Researcher: How does the starting nanobody sit on its target, a Microbacterium dehydrogenase?

Target: MPGKKRGRKASDLEFRNTALTDALQTQDMAAVAFALRHGPTVAPLIRVGALDDPLDAGDVWTYRDPNTGDVALLLFSDAAHKPETLPPDVALQSPAWLRAFLTAHENEITTVFLDIAGPHPLQSSPTDLLAALEA

Starting nanobody: QVQLVESGGGLVQAGGSLRLSCAASGFTLSNAYMHWYRQAPGKEREWVAAILTKLGISHYADSVKGRFTISRDNAKNTVYLQMNSLKPEDTAVYYCNVKIFPSSFRLKEYWGQGTQVTVSA

Predicted complex (target, then binder):
């Protein structure tokens, strides 16, 4: 399974979605939604999956705000946009993965950030992002 | 309404340091994406650094990594850019910028007036 190996085969793939990067730069929100539905996102990992266990896909990192307890999912259009202070390992996550993850964690995650702490950030609730993904 | 006022610019010799400040009013830092940009004469404005003030997560352009540090002081509603090991290539007008999301996917953006930084050889 591609998602099990810290994302897809790294040697044949780039950890980026150029259509998403371009859409964010132009602030074209319809294009952002389209790119999210049809291409991957880069997710930092707290635990890389075991290479010798095809059932262990690893764990996506989430951030808990120490002041409010709110939990955030931080995603990136390009691994190069990920701040160095965040976990170094990443996975390239499909739109299907993103829909499933948000659905499973909708009562836990309060905010999804895309390209946080860069020139072209995006913020959404899980509910609004799911709606955009299902369109 | 939203105002951003930069200060701390000036003339400094290469290798020196400056600390820029961006005082914000009309919003609290708690839900803001604060940025520094710069524009040298005859060049396009370039992104320098950003901080998501809620989480304290920061990111830097490659040209300034290791030399510049962005930080915040929520009590003063102020963001800082500590600039060390300055080079003549850092000479520019430095702009503070804020990006705010009043709701999902809806961006509002505001700019300060800029502060001049000049680095002499």
């Amino acid at each position: 399974m591609p998602g099990k190996k810290r994302g897809r085969k790294a040697s044949d793939l780039e950890f980026r979605n150029t259509a998403l990067t371009d859409a964010l730069q132009t602030q074209d929100m319809a294009a952002v939604a389209f790119a999210l539905r049809h291409g991957p996102t880069v997710a930092p990992l707290i635990r890389v999956g075991a290479l010798d266990d095809p059932l262990d896909a690893g764990d996506v990192w989430t951030y808990r705000d120490p002041n409010t307890g709110d939990v955030a999912l931080l995603l990136f259009s390009d691994a190069a946009h990920k701040p160095e202070t965040l976990p170094p390992d990443v996975a390239l996550q499909s739109p299907a993965w993103l829909r499933a993850f948000l659905t499973a964690h909708e009562n836990e995650i309060t905010t999804v950030f895309l390209d946080i702490a860069g020139p072209h950030p995006l913020q959404s609730s899980p509910t609004d992002l799911l709606a955009a993904l299902e369109a | 309404q939203v105002q951003l006022v930069e200060s701390g610019g000036g003339l400094v010799q290469a290798g020196g340091s400056l600390r820029l400040s961006c005082a914000a009013s009309g919003f609290t830092l708690s839900n803001a994406y604060m940025h520094w940009y710069r524009q040298a004469p005859g060049k396009e404005r370039e992104w320098v650094a950003a901080i998501l003030t809620k989480l304290g997560i920061s990111h830097y352009a490659d040209s300034v990594k290791g030399r510049f540090t962005i930080s915040r002081d929520n009590a003063k509603n102020t963001v800082y850019l500590q600039m060390n090991s300055l080079k003549p290539e850092d000479t520019a007008v430095y702009y503070c910028n804020v990006k705010i999301f009043p709701s999902s996917f809806r961006l509002k953006e505001y700019w300060g007036q800029g502060t001049q930084v000049t680095v002499s050889a």

Modeller: Structures and outcomes here are computed, not measured, and real binding may differ. Numbering is sequential along each chain, not by antibody convention. The binder's CDR2 lies across target Tyr63, Pro83, Phe113 and Ile116. CDR1 meets target Phe113, Pro121 and Gln123, while CDR3 follows the target's Leu122–Ser124 strand toward Met29 and Leu129.

Researcher: Binder Ser104 hydrogen-bonds to target Ser124, Asp128 and the Ser125 backbone. Would Ser104→Asp be preferred over the starting design?

Modeller: No, the starting design is predicted to bind far better. The variant has no reliable pose, perhaps because target Asp128 repels the added carboxylate.

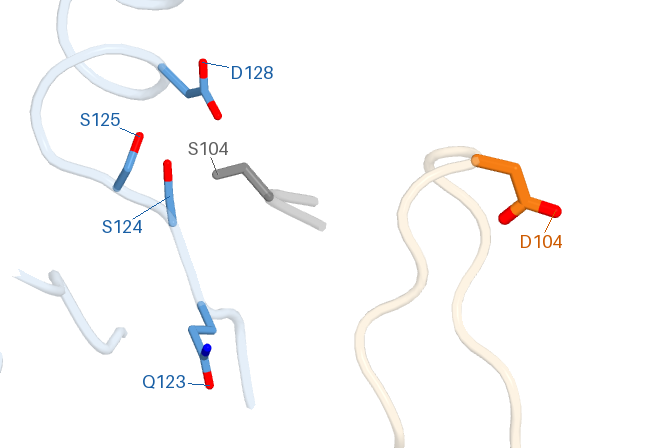
Ser104→Asp overlaid on the earlier pose near target Ser124 and Asp128, with the old side chain gray, the new orange and target residues blue. Only one of the repeated predictions is pictured each time, with dashes for its possible hydrogen bonds; the discussion ignores those that don't recur across predictions.

Researcher: Binder Tyr33 touches target Phe113 and Pro121 and hydrogen-bonds to Gln123; binder Lys54 pairs with target Asp70. Does Tyr33→His + Lys54→Arg help or harm?

Modeller: It helps predicted binding and becomes the running best. His33 keeps those contacts and Arg54 pairs with target Asp65, though binder His59 loses a hydrogen bond. Either mutation could be responsible.

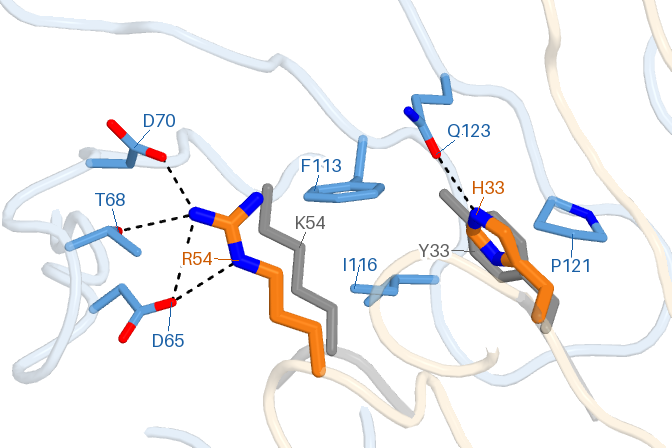
Tyr33→His + Lys54→Arg beside target Asp65, Asp70, Phe113 and Gln123.

Researcher: Besides that Arg54 salt bridge, binder Leu55 touches target Tyr63, and binder Phe101 covers target Pro121 through Gln123. Does Arg54→His + Leu55→Tyr + Phe101→Arg bind less well than the running best?

Modeller: Yes, far less well in the prediction. No dependable placement emerges; giving up both a salt bridge and aromatic packing may be why.

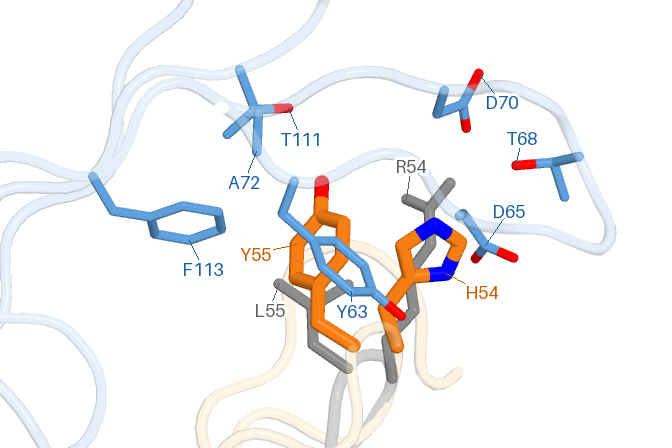
Arg54→His and Leu55→Tyr near target Tyr63, Asp65 and Asp70.

Researcher: Does Phe101→His alone, over those same three target residues, undermine the running best?

Modeller: Yes, predicted binding falls sharply. His101 loses target Pro121, and binder His33 loses its bond to target Gln123. This stretch probably prefers the larger, nonpolar ring.

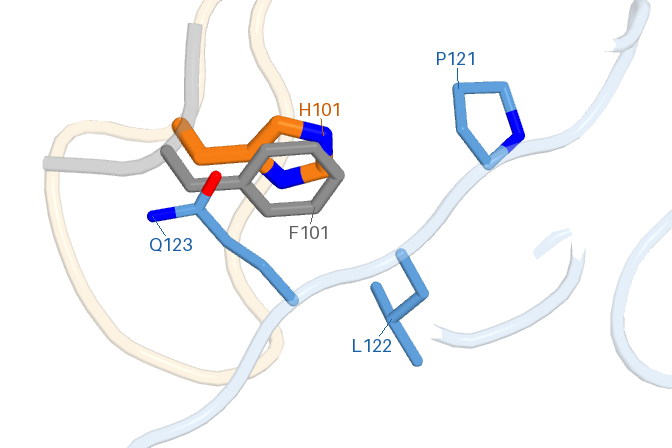
Phe101→His against target Pro121, Leu122 and Gln123.

Researcher: Binder Phe105 nestles among target Met29, Leu122, Ser124, Asp128, Leu129 and Ala132, bonding backbone to backbone with Gln123. What happens with Phe105→Gly?

Modeller: Expected binding decreases greatly. Glycine makes no lasting contact, and binder Ser104 lets go of target Ser124. Removing the ring likely empties a largely hydrophobic pocket.

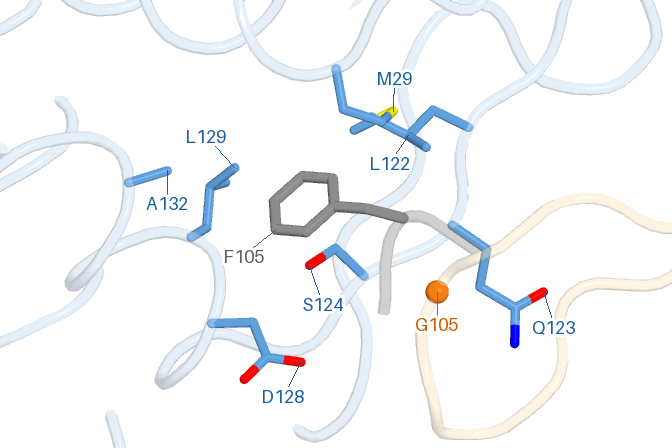
Phe105→Gly among target Met29, Leu122 and Leu129.

Researcher: Binder Ala50 touches target Ala117, and binder Ile57 touches target Pro83 and Leu86. Is complex formation favoured or disfavoured by Ala50→Leu + Ile57→Phe?

Modeller: Strongly disfavoured, as modelled. Leu50 keeps its contact and Phe57 trades target Pro83 for Ile116, but binder Trp47 loses target Gly118 and binder Phe105 loses its backbone bond. The added bulk may shift the nanobody.

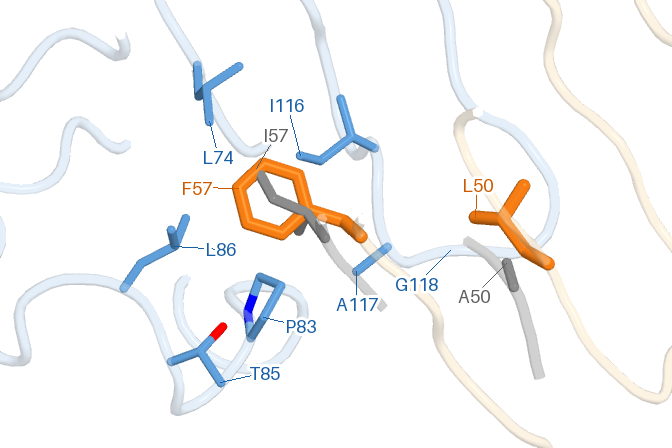
Ala50→Leu + Ile57→Phe near target Pro83, Leu86, Ile116 and Ala117.

Researcher: Back at the target's Met29 and Leu122 pocket, would Phe105→Ser be preferred over the running best?

Modeller: No, the running best is expected to bind far better. The variant's pose is uncertain; serine seems too small and polar to replace the ring.

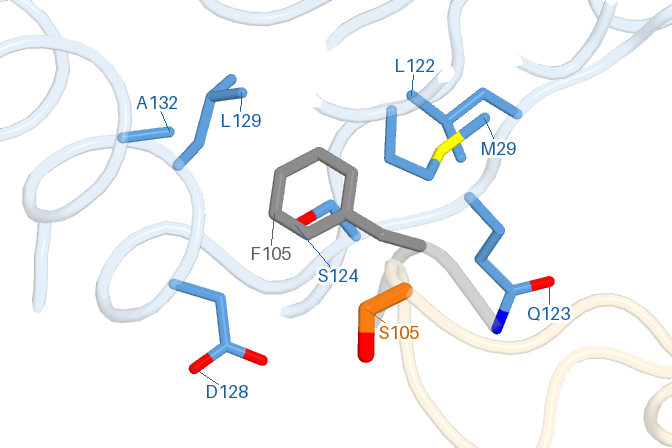
Phe105→Ser among target Met29, Leu122 and Leu129.

Researcher: Tell me plainly whether Phe105→Thr, in that same pocket, helps or harms.

Modeller: It severely harms predicted binding. Again no clear pose emerges, so one more methyl group apparently cannot make up the missing volume.

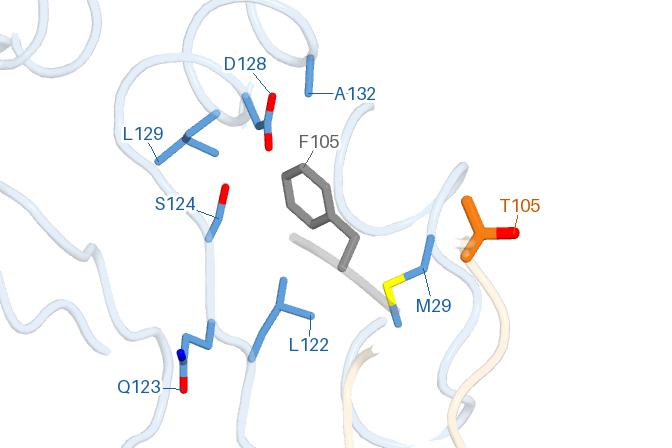
Phe105→Thr overlaid on the earlier pose near target Met29, Leu122 and Leu129.

Researcher: Binder Leu55 touches target Tyr63, binder Arg106 has no stable partner, and binder Leu107 touches target Gln27. Does Leu55→Phe + Arg106→Thr + Leu107→Met bind less well?

Modeller: No, it is predicted to bind better, and all three carry forward. Phe55 reaches target Tyr63, Asp65, Ala72 and Phe113, while Thr106 and Met107 gain no partners. The broader packing is a plausible cause, though it is not isolated.

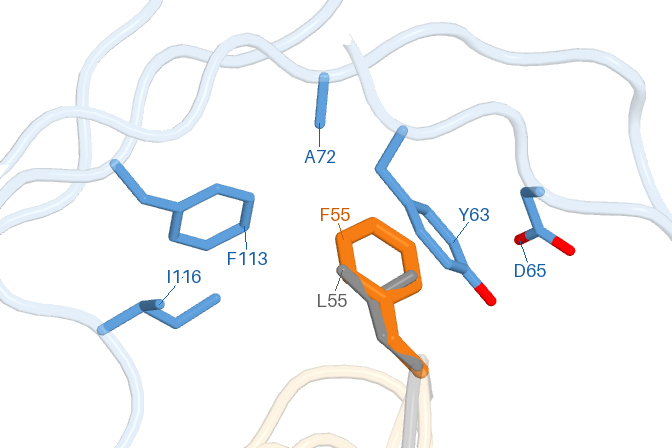
Leu55→Phe beside target Tyr63, Asp65, Ala72 and Phe113.

Researcher: Binder His33 meets target Phe113, Pro121 and Gln123, and binder Met107 meets target Gln27. Does His33→Phe + Met107→Pro undermine the running best?

Modeller: Yes, modelled binding weakens. Phe33 gains target Ile116 but cannot hydrogen-bond to Gln123, and Pro107 makes no lasting contact. Either loss, or proline's rigidity, could matter.

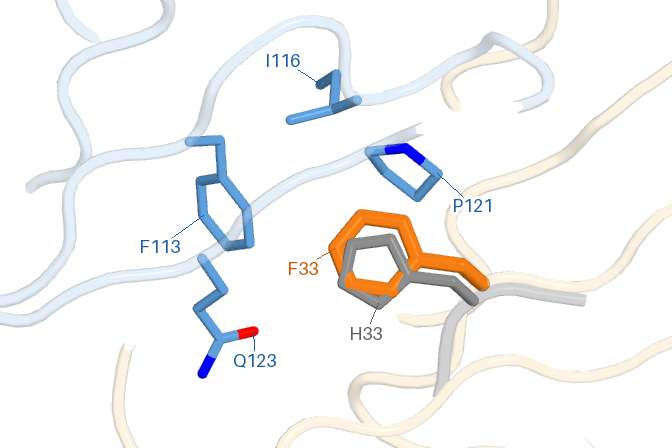
His33→Phe near target Phe113, Ile116, Pro121 and Gln123.

Researcher: With binder His33 bonded to target Gln123 and binder Phe55 on its four-residue patch, what happens with His33→Tyr + Phe55→Leu?

Modeller: Predicted binding decreases. Tyr33 keeps the bond and adds target Ile116, while Leu55 loses target Asp65 and Ala72. Reduced packing there may be the cost, but the mutations are not separated.

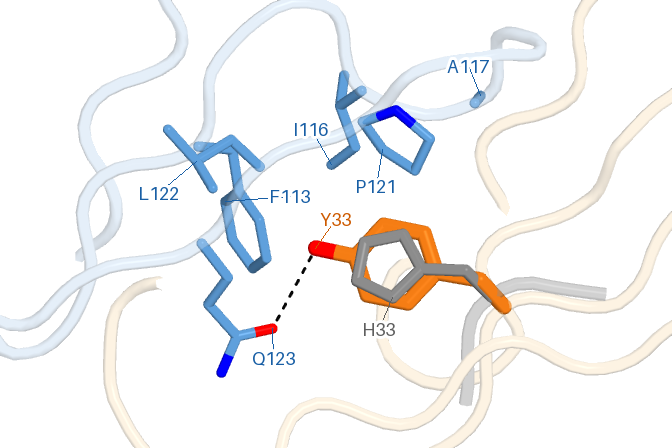
His33→Tyr near target Phe113, Ile116, Pro121 and Gln123.

Researcher: On that patch around target Tyr63, is complex formation favoured or disfavoured by Phe55→Tyr?

Modeller: Neither; predicted binding is about the same, so Phe55 stays. Tyrosine touches the same residues, suggesting that its hydroxyl adds little.

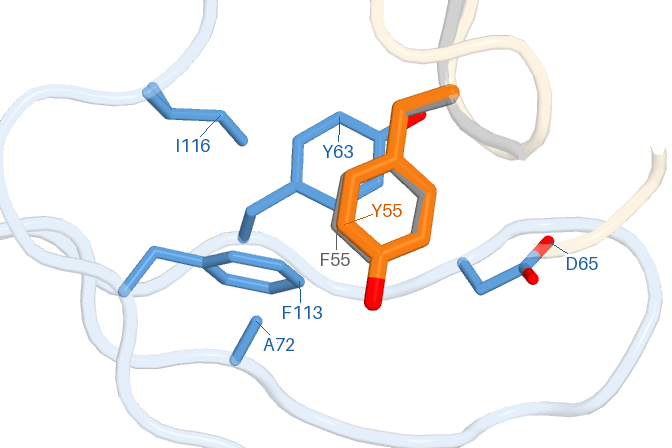
Phe55→Tyr beside target Tyr63, Asp65, Ala72 and Phe113.

Researcher: Binder Ala50 rests against target Ala117. Would Ala50→Lys be preferred over the running best?

Modeller: No, the running best is computed to bind far better. The variant cannot be placed with confidence; a long, charged side chain probably fits poorly in this tight spot.

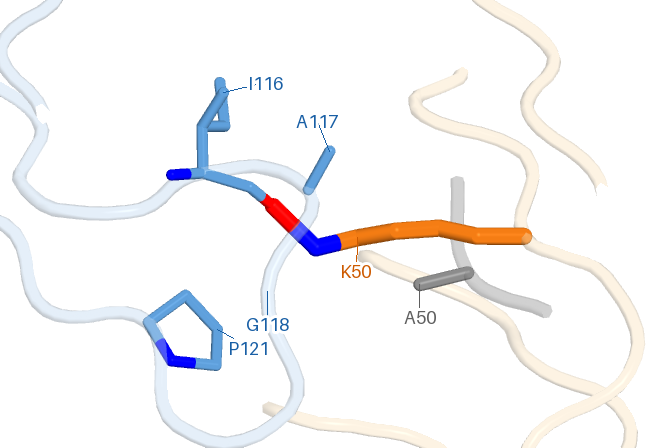
Ala50→Lys near target Ile116, Ala117 and Gly118.

Researcher: Binder Ser104 bonds to target Ser124, Ser125 and Asp128, next to binder Phe105 in its pocket. Does Ser104→Gly + Phe105→Tyr help or harm?

Modeller: It greatly harms expected binding. Gly104 bonds only to target Asp128, through its own backbone, and Tyr105 retains just target Met29 and Ala132. Losing serine's hydroxyl or bringing tyrosine's into a nonpolar pocket could each contribute.

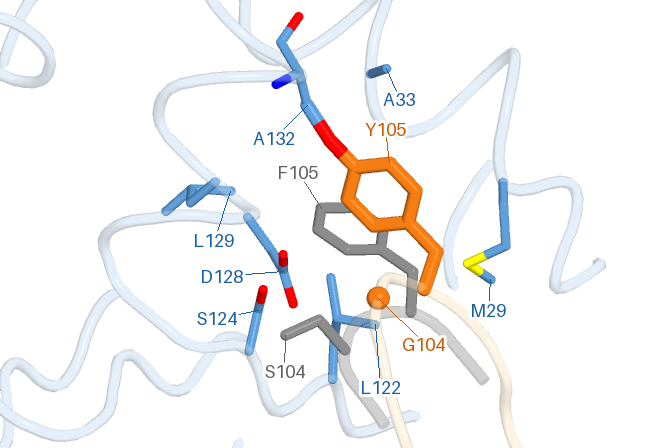
Ser104→Gly + Phe105→Tyr near target Met29, Ser124, Asp128 and Ala132.

Researcher: Binder Leu52 lies against target Phe113 and Ile116. Does Leu52→Tyr bind less well than the running best?

Modeller: No, it is predicted to bind better and becomes the running best. Tyr52 keeps both partners. Binder Phe55 gains target Ile116, binder Lys99 bonds to the target's Pro119 backbone, and binder Phe105 regains target Asp128. The ring may seat the whole interface more snugly.

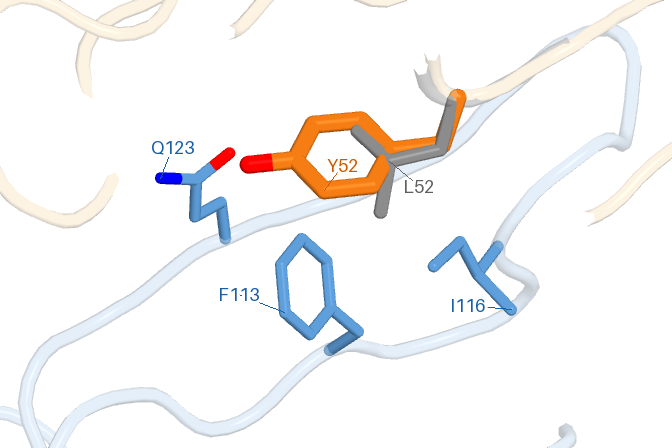
Leu52→Tyr beside target Phe113, Ile116 and Gln123.

Researcher: Binder Phe55 covers the target's Tyr63 and Phe113 patch, binder Ser58 grazes target Pro83 and Ala117, and binder Met107 touches target Gln27. Does Phe55→Ala + Ser58→Thr + Met107→Lys undermine the running best?

Modeller: Yes, predicted binding drops. Ala55 keeps only target Tyr63, Thr58 remains marginal, and Lys107 hydrogen-bonds to target Gln27. Binder Lys99 also loses its hydrogen bond. The missing ring is a likely cause, though the other mutations may contribute.

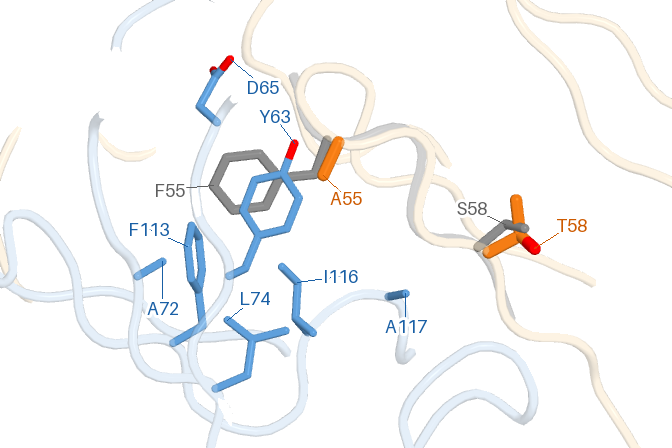
Phe55→Ala and Ser58→Thr near target Tyr63, Phe113, Ile116 and Ala117.

Researcher: Which design is best overall?

Modeller: The one carrying Tyr33→His + Leu52→Tyr + Lys54→Arg + Leu55→Phe + Arg106→Thr + Leu107→Met. It is predicted to bind far better than the start, with a confidently modelled interface.

Final nanobody: QVQLVESGGGLVQAGGSLRLSCAASGFTLSNAHMHWYRQAPGKEREWVAAIYTRFGISHYADSVKGRFTISRDNAKNTVYLQMNSLKPEDTAVYYCNVKIFPSSFTMKEYWGQGTQVTVSA

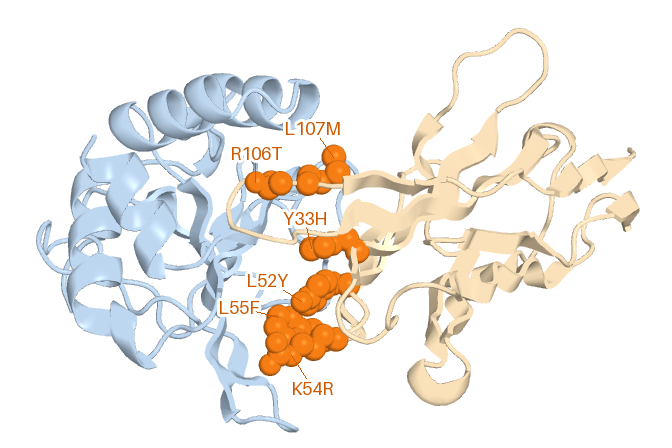
The final complex, with the target pale blue, the binder pale orange and side chains that differ from the start as orange spheres.

Researcher: What does this target want from a binder?

Modeller: In CDR3, the predictions favour Phe105 in the hydrophobic pocket, Phe101 along the target's strand, and a small, neutral hydrogen-bonding Ser104. In CDR2, they favour aromatics around target Phe113 and Ile116: Tyr52, and Phe or Tyr at 55. Binder His33 bonding to target Gln123 and binder Arg54 pairing with target Asp65 and Asp70 are favoured together, though neither has support on its own.

They argue against small or polar replacements for binder Phe105, histidine at 101, and an acid at 104. Binder position 50 appears best kept small, although only lysine is tested there alone.